# Reading a nanobody interface with an archaeal 4VR domain protein

The surface this nanobody covers spans helices, strands and adjoining loops, and it mixes charged side chains with aliphatic and aromatic ones. It belongs to a 4-vinyl reductase (4VR) domain-containing protein from Archaea. The structures here are models, so every effect on binding is a prediction rather than a measurement.

Target sequence: MSLTLSEERSCLYASGDILGKEMAKKLNKVKNVEDFLSEILSKGKDLLSFEYEMTGENEAYIVIKKSIFWEIVDKTSIYKIKKAGCTSERLFLETALRDFFPRAMVLKSGCRAEGDDRCRLKLYLEKID

Starting nanobody: QVQLQESGGGLVQAGGSLRLSCAVSGSVSLIISMDWYRQAPGKQRELVASLEVLESPNYADSVKGRFTITRDNAKNTVYLQMNSLKPEDTAVYYCHARLRLVENYYDDEDYWGQGTQVTVSS

Residues are numbered sequentially along each chain, without an antibody numbering scheme. Each round makes swaps in the best design so far, called the reference. The starting nanobody has no reliable modeled pose.

## Round 1: aspartate in place of Val53

Carrying aspartate at this CDR2 position, the modeled complex appears less stable than the reference. A hydrophobic side chain becomes a charged one, but neither design settles on the target, so there are no contacts to explain the loss.

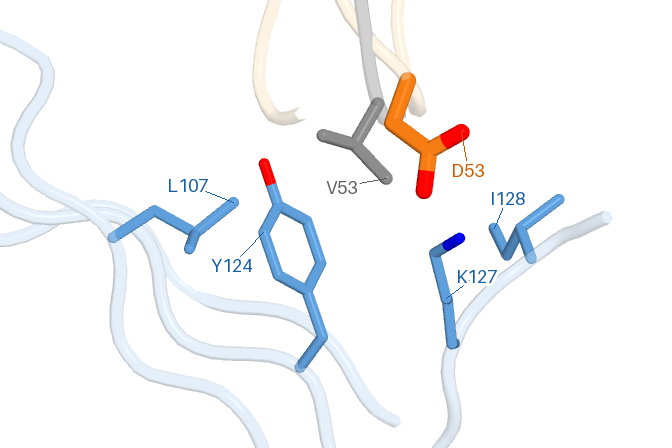
Aspartate in place of Val53 with target Leu107, Tyr124, Lys127 and Ile128, showing the old side chain in gray, the new in orange and target residues in blue. The close-ups each come from a single predicted structure, whose polar contacts are dashed; the discussion ignores those that don't recur across predictions.

## Round 2: leucine in place of Arg100, glutamate in place of Asp107

My read on this CDR3 pair is a probable loss in predicted affinity. One swap removes a positive charge and the other lengthens an acid. The placement remains uncertain, so the cause is unknown.

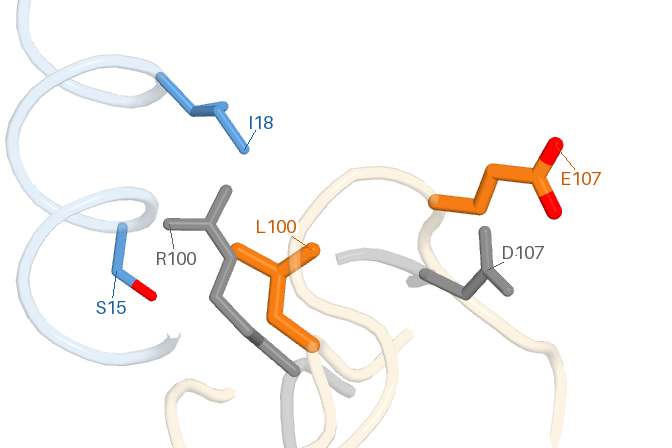
Leucine in place of Arg100 and glutamate in place of Asp107, with the old binder overlaid on the new pose and target Ser15 and Ile18 drawn.

## Round 3: isoleucine in place of Leu30, glycine in place of Val53, aspartate in place of Leu54, serine in place of Tyr106

If these swaps are made, the nanobody is expected to bind worse. They span all three CDRs and strip away hydrophobic surface, though we still have no dependable pose to interpret.

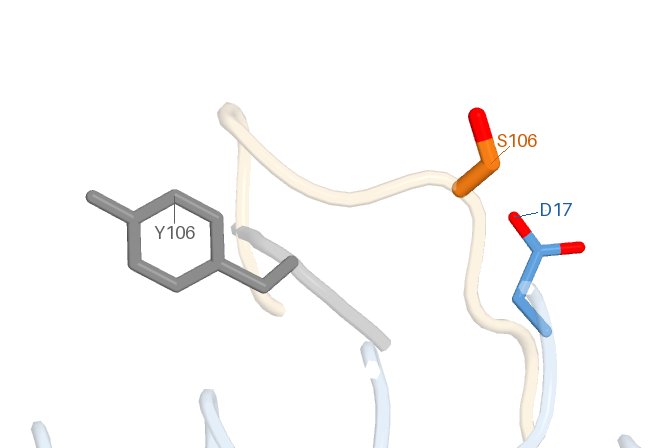
Serine in place of Tyr106, with the old binder overlaid on the new pose and target Asp17 drawn.

## Round 4: arginine in place of Ser29

The arginine variant looks like a better binder in the model, and it becomes the reference. A credible pose now emerges, with this CDR1 residue forming a salt bridge to target Glu126. Arginine offers reach and charge that serine lacks, which plausibly outweighs its closeness to the target's positive Arg98.

We can now see the other loops too: CDR2 lies on the target's strands, and CDR3 extends to its helices.

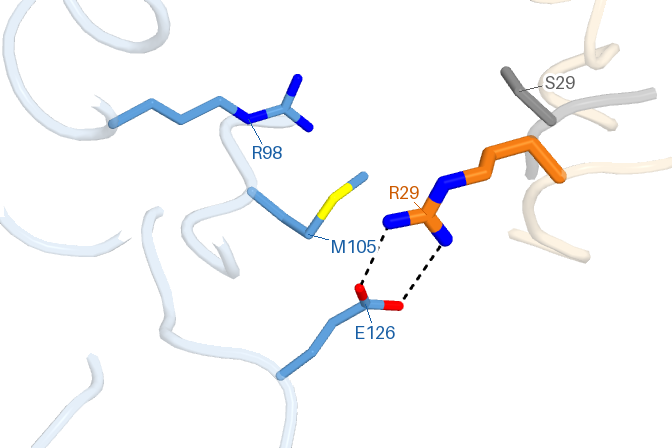
Arginine in place of Ser29, with target Arg98, Met105 and Glu126.

## Round 5: threonine in place of Glu55, alanine in place of Arg100, phenylalanine in place of Tyr105, tryptophan in place of Tyr106

Predicted affinity for this variant drops sharply, and the pose is lost. In the reference, binder Glu55 pairs with target Lys122, while binder Arg100 pairs with target Glu94 and hydrogen-bonds to the backbone of target Val106. Both tyrosines rest on target Leu91. Removing two salt bridges is a likely cause, but the aromatic swaps may contribute.

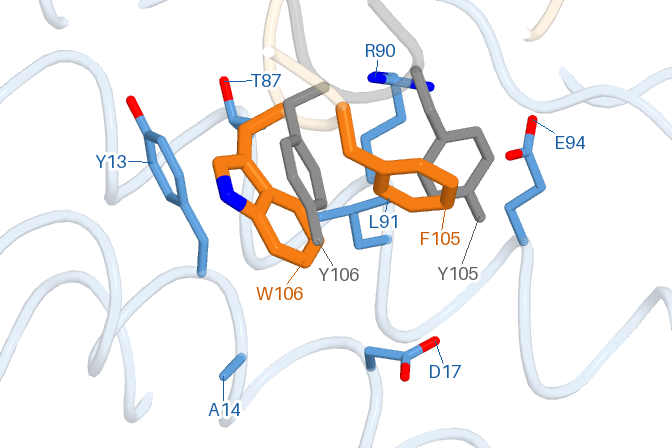
Tryptophan in place of Tyr106 and phenylalanine in place of Tyr105, with target residues including Tyr13, Asp17, Arg90 and Leu91.

## Round 6: tyrosine in place of Leu30, tryptophan in place of Leu54

Carrying these larger rings, the modeled complex appears less stable than the reference. Binder position 30 leaves target Leu107 for Glu94, where it hydrogen-bonds, and Met105. Position 54 keeps target Glu59 and Tyr124 but trades Lys122 for Lys127.

The pose shifts, breaking the salt bridges from binder Arg29 to target Glu126 and from binder Glu52 to target Lys122. The new contacts apparently do not repay what the move costs.

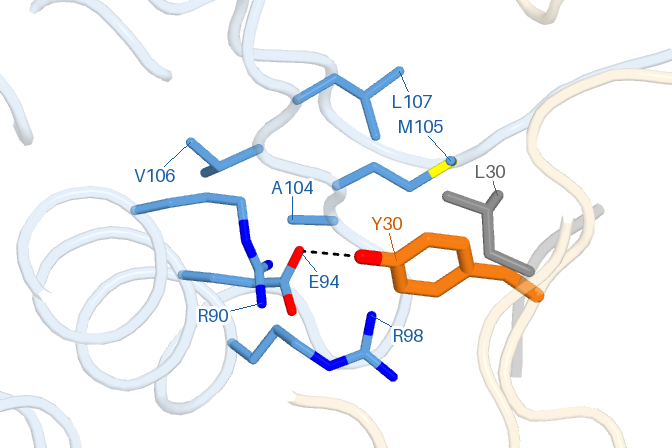
Tyrosine in place of Leu30, with the old binder overlaid on the new pose and target residues including Glu94, Met105 and Leu107.

## Round 7: phenylalanine in place of Leu54, glycine in place of Tyr105, tryptophan in place of Tyr106, asparagine in place of Asp107

Here I read the prediction as a large loss in affinity, with no trustworthy pose left. The swaps touch both ends of the interface, including binder Asp107, which hydrogen-bonds to target Tyr13 and Thr87 in the reference. Glycine removes a ring from target Leu91 and may loosen CDR3, but we cannot single it out.

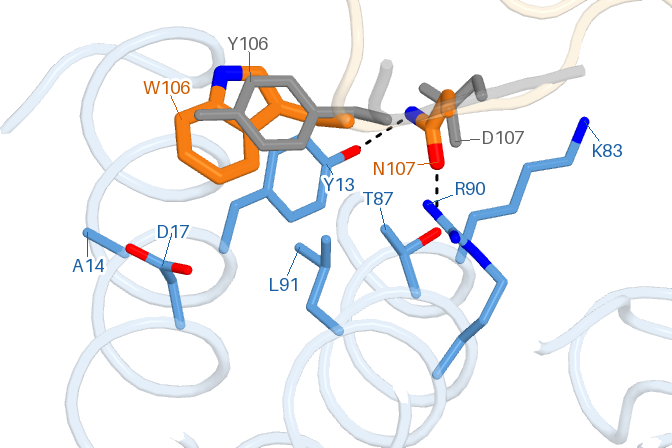
Tryptophan in place of Tyr106 and asparagine in place of Asp107, with target residues including Tyr13, Thr87, Arg90 and Leu91.

## Round 8: glutamine in place of Val53, glutamate in place of Arg100

With these swaps, the nanobody is predicted to bind far worse, and its placement becomes uncertain. Binder Arg100 sits near target Arg90 and Arg98, so an acid might seem attractive. However, it would face target Glu94, turning a salt bridge into likely repulsion. The glutamine, replacing a valine that only grazes the strands, may also matter.

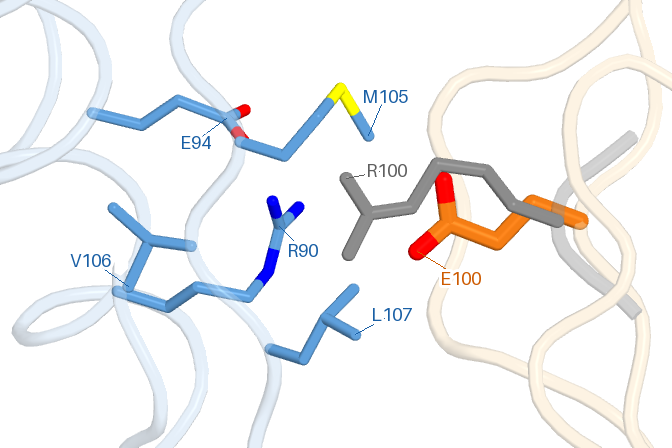
Glutamate in place of Arg100, with the variant overlaid on the earlier pose and target residues including Arg90, Glu94 and Val106.

## Round 9: alanine in place of Val53

The alanine variant looks like a much worse binder in the model, with no settled pose. Valine only brushes target Leu107, Lys122 and Tyr124, and such light contacts do not explain so large a loss.

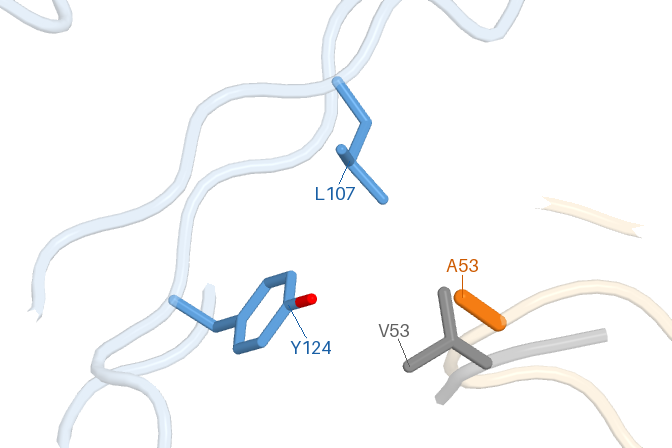
Alanine in place of Val53, with target Leu107 and Tyr124.

## Round 10: glycine in place of Leu30, proline in place of Ser56

Predicted affinity rises greatly, and this pair enters the reference. Binder position 30 gives up packing on target Leu107 and now just skims Met105 and Glu126. Position 56 makes no lasting contact before or after.

The interesting changes lie elsewhere. Binder Arg29 switches its salt bridge from target Glu126 to Glu94 and lies against Arg98, while binder Val53 settles on target Tyr124. Binder Glu52 loses its salt bridge, and Asp107 its bond to target Tyr13. Glycine may let CDR1 reseat and proline may stiffen CDR2, but their effects cannot be separated.

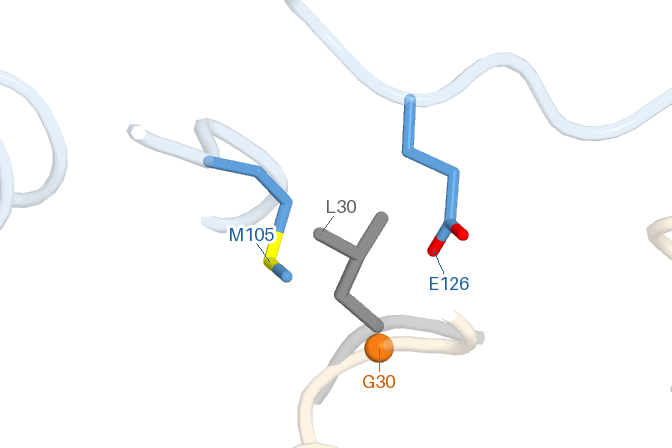
Glycine in place of Leu30, with the old binder overlaid on the new pose and target Met105 and Glu126 drawn.

## Round 11: valine in place of Ile32, leucine in place of Asp107

Carrying these swaps, the modeled complex appears about as stable as the reference, which stays unchanged. Valine keeps isoleucine's contact with target Leu107. The binder's new leucine packs on target Tyr13, where aspartate only grazed Lys83 and Arg90, and binder Tyr106 gains target Ala14. Notice that extra packing need not bring a net gain.

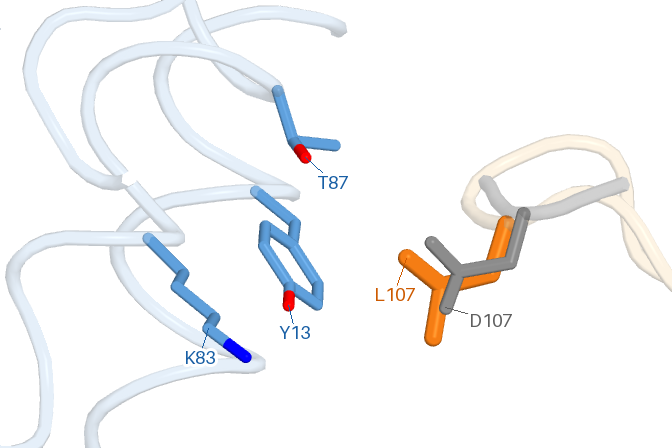
Leucine in place of Asp107, with target Tyr13, Lys83 and Thr87.

## Round 12: isoleucine in place of Leu54, tryptophan in place of Tyr106

My read on the model is a probable loss in affinity. Isoleucine still meets target Glu59, Lys122 and Tyr124. Tryptophan still packs on target Tyr13 and Leu91 and keeps the backbone hydrogen bond to Arg90. The partners are unchanged, so they do not explain the loss, though a subtler misfit in shape could.

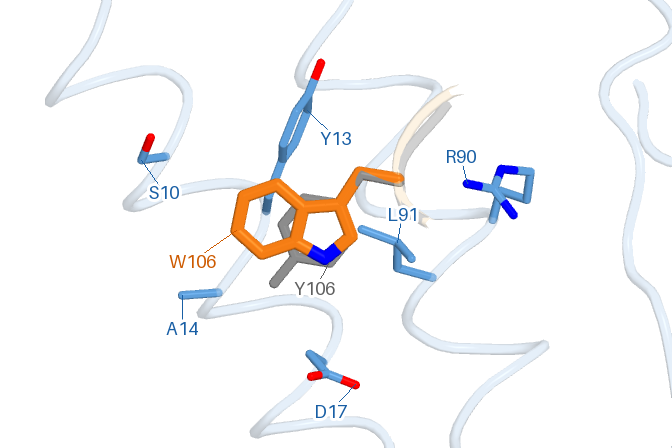
Tryptophan in place of Tyr106, with target residues including Tyr13, Asp17, Arg90 and Leu91.

## Round 13: isoleucine in place of Val28, valine in place of Ile32, alanine in place of Val53, leucine in place of Asp107

If these swaps are made, the nanobody is expected to bind better, and all four are carried forward. Binder Ile28, like the valine before it, has no persistent target contact, and positions 32 and 107 pack as in round 11.

Binder Ala53 keeps target Tyr124 and adds a backbone hydrogen bond to Lys122. Around it, binder Glu52 regains its salt bridge to Lys122, and both the Leu54 backbone and Glu55 hydrogen-bond to target Tyr61. A smaller side chain may let CDR2 sit closer. Yet alanine alone fared badly in round 9, so any benefit seems to depend on the surrounding swaps.

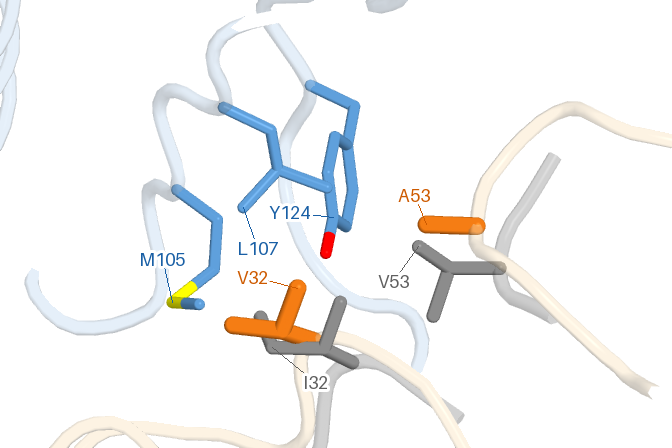
Alanine in place of Val53 and valine in place of Ile32, with target Met105, Leu107 and Tyr124.

## Round 14: lysine in place of Arg29, glutamine in place of Ile31, lysine in place of Arg100, histidine in place of Tyr105

This variant looks like a far worse binder in the model and loses its defined pose. In the reference, both binder arginines pair with target Glu94, Tyr105 hydrogen-bonds to target Asp17, and Ile31 makes only glancing contact. Lysine keeps the charge but lacks arginine's flat, multiply bonding tip, and histidine is shorter than tyrosine. Any of these changes could contribute.

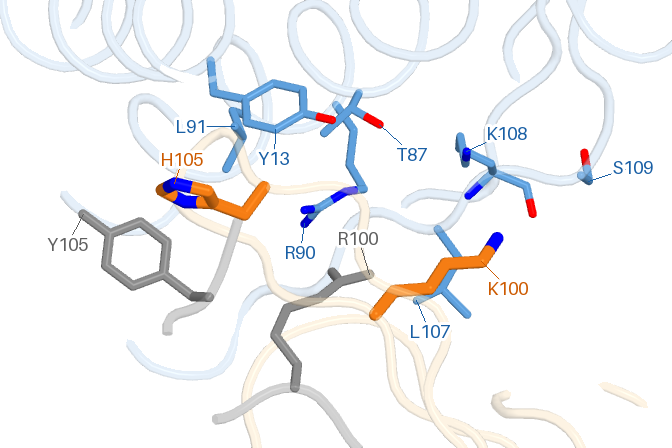
Lysine in place of Arg100 and histidine in place of Tyr105, with the variant overlaid on the earlier pose and target residues including Tyr13, Arg90 and Leu91.

## Round 15: tyrosine in place of Arg29, valine in place of Ala53, serine in place of Pro56, aspartate in place of Leu107

Predicted affinity falls steeply. Binder Tyr29 packs and hydrogen-bonds against target Arg98 but gives up the salt bridge to Glu94. The other swaps restore starting residues: position 53 loses its backbone bond to target Lys122, position 107 loosens from target Tyr13, and position 56 stays out of contact. Binder Glu52 and Leu54 also lose their polar links, so the damage probably involves several loops.

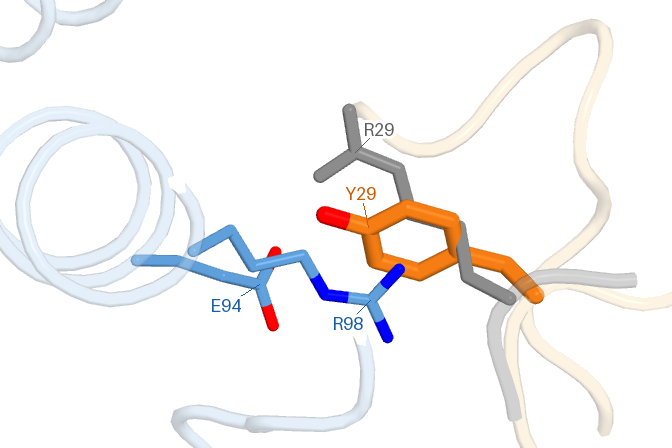
Tyrosine in place of Arg29, with target Glu94 and Arg98.

## What the predictions favor on this target

The best design comes from round 13. It is predicted to bind far better than the start, with moderate confidence in its interface.

Final nanobody: QVQLQESGGGLVQAGGSLRLSCAVSGSIRGIVSMDWYRQAPGKQRELVASLEALEPPNYADSVKGRFTITRDNAKNTVYLQMNSLKPEDTAVYYCHARLRLVENYYLDEDYWGQGTQVTVSS

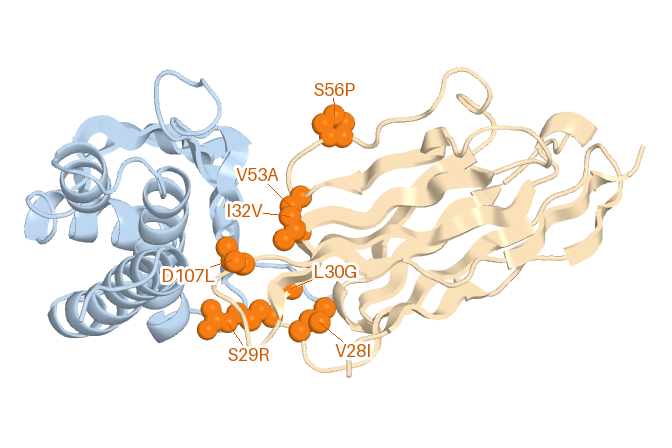
The whole final complex, with the target in pale blue, the binder in pale orange and side chains that differ from the start as orange spheres.

At the center, the predictions favor arginines at binder positions 29 and 100, both pairing with target Glu94. Only the gain from Arg29 is isolated by a single swap. On the helices, binder Tyr105 and Tyr106 cover target Leu91 and hydrogen-bond to Asp17, while binder Leu107 rests on target Tyr13.

On the strands, the models favor acids at binder positions 52 and 55 around target Lys122, with Ala53 and Leu54 against target Tyr124 and Val32 against target Leu107. Framework Arg71 adds a salt bridge to target Glu126. Glycine at 30 and proline at 56 are favored as a pair, perhaps for loop shape.

The predictions discourage giving up either CDR arginine, replacing the two tyrosines or Leu54, and putting a polar side chain at 53. Most of those swaps come in groups, so treat them as cautions, and judge each new residue within the pose its neighbors create.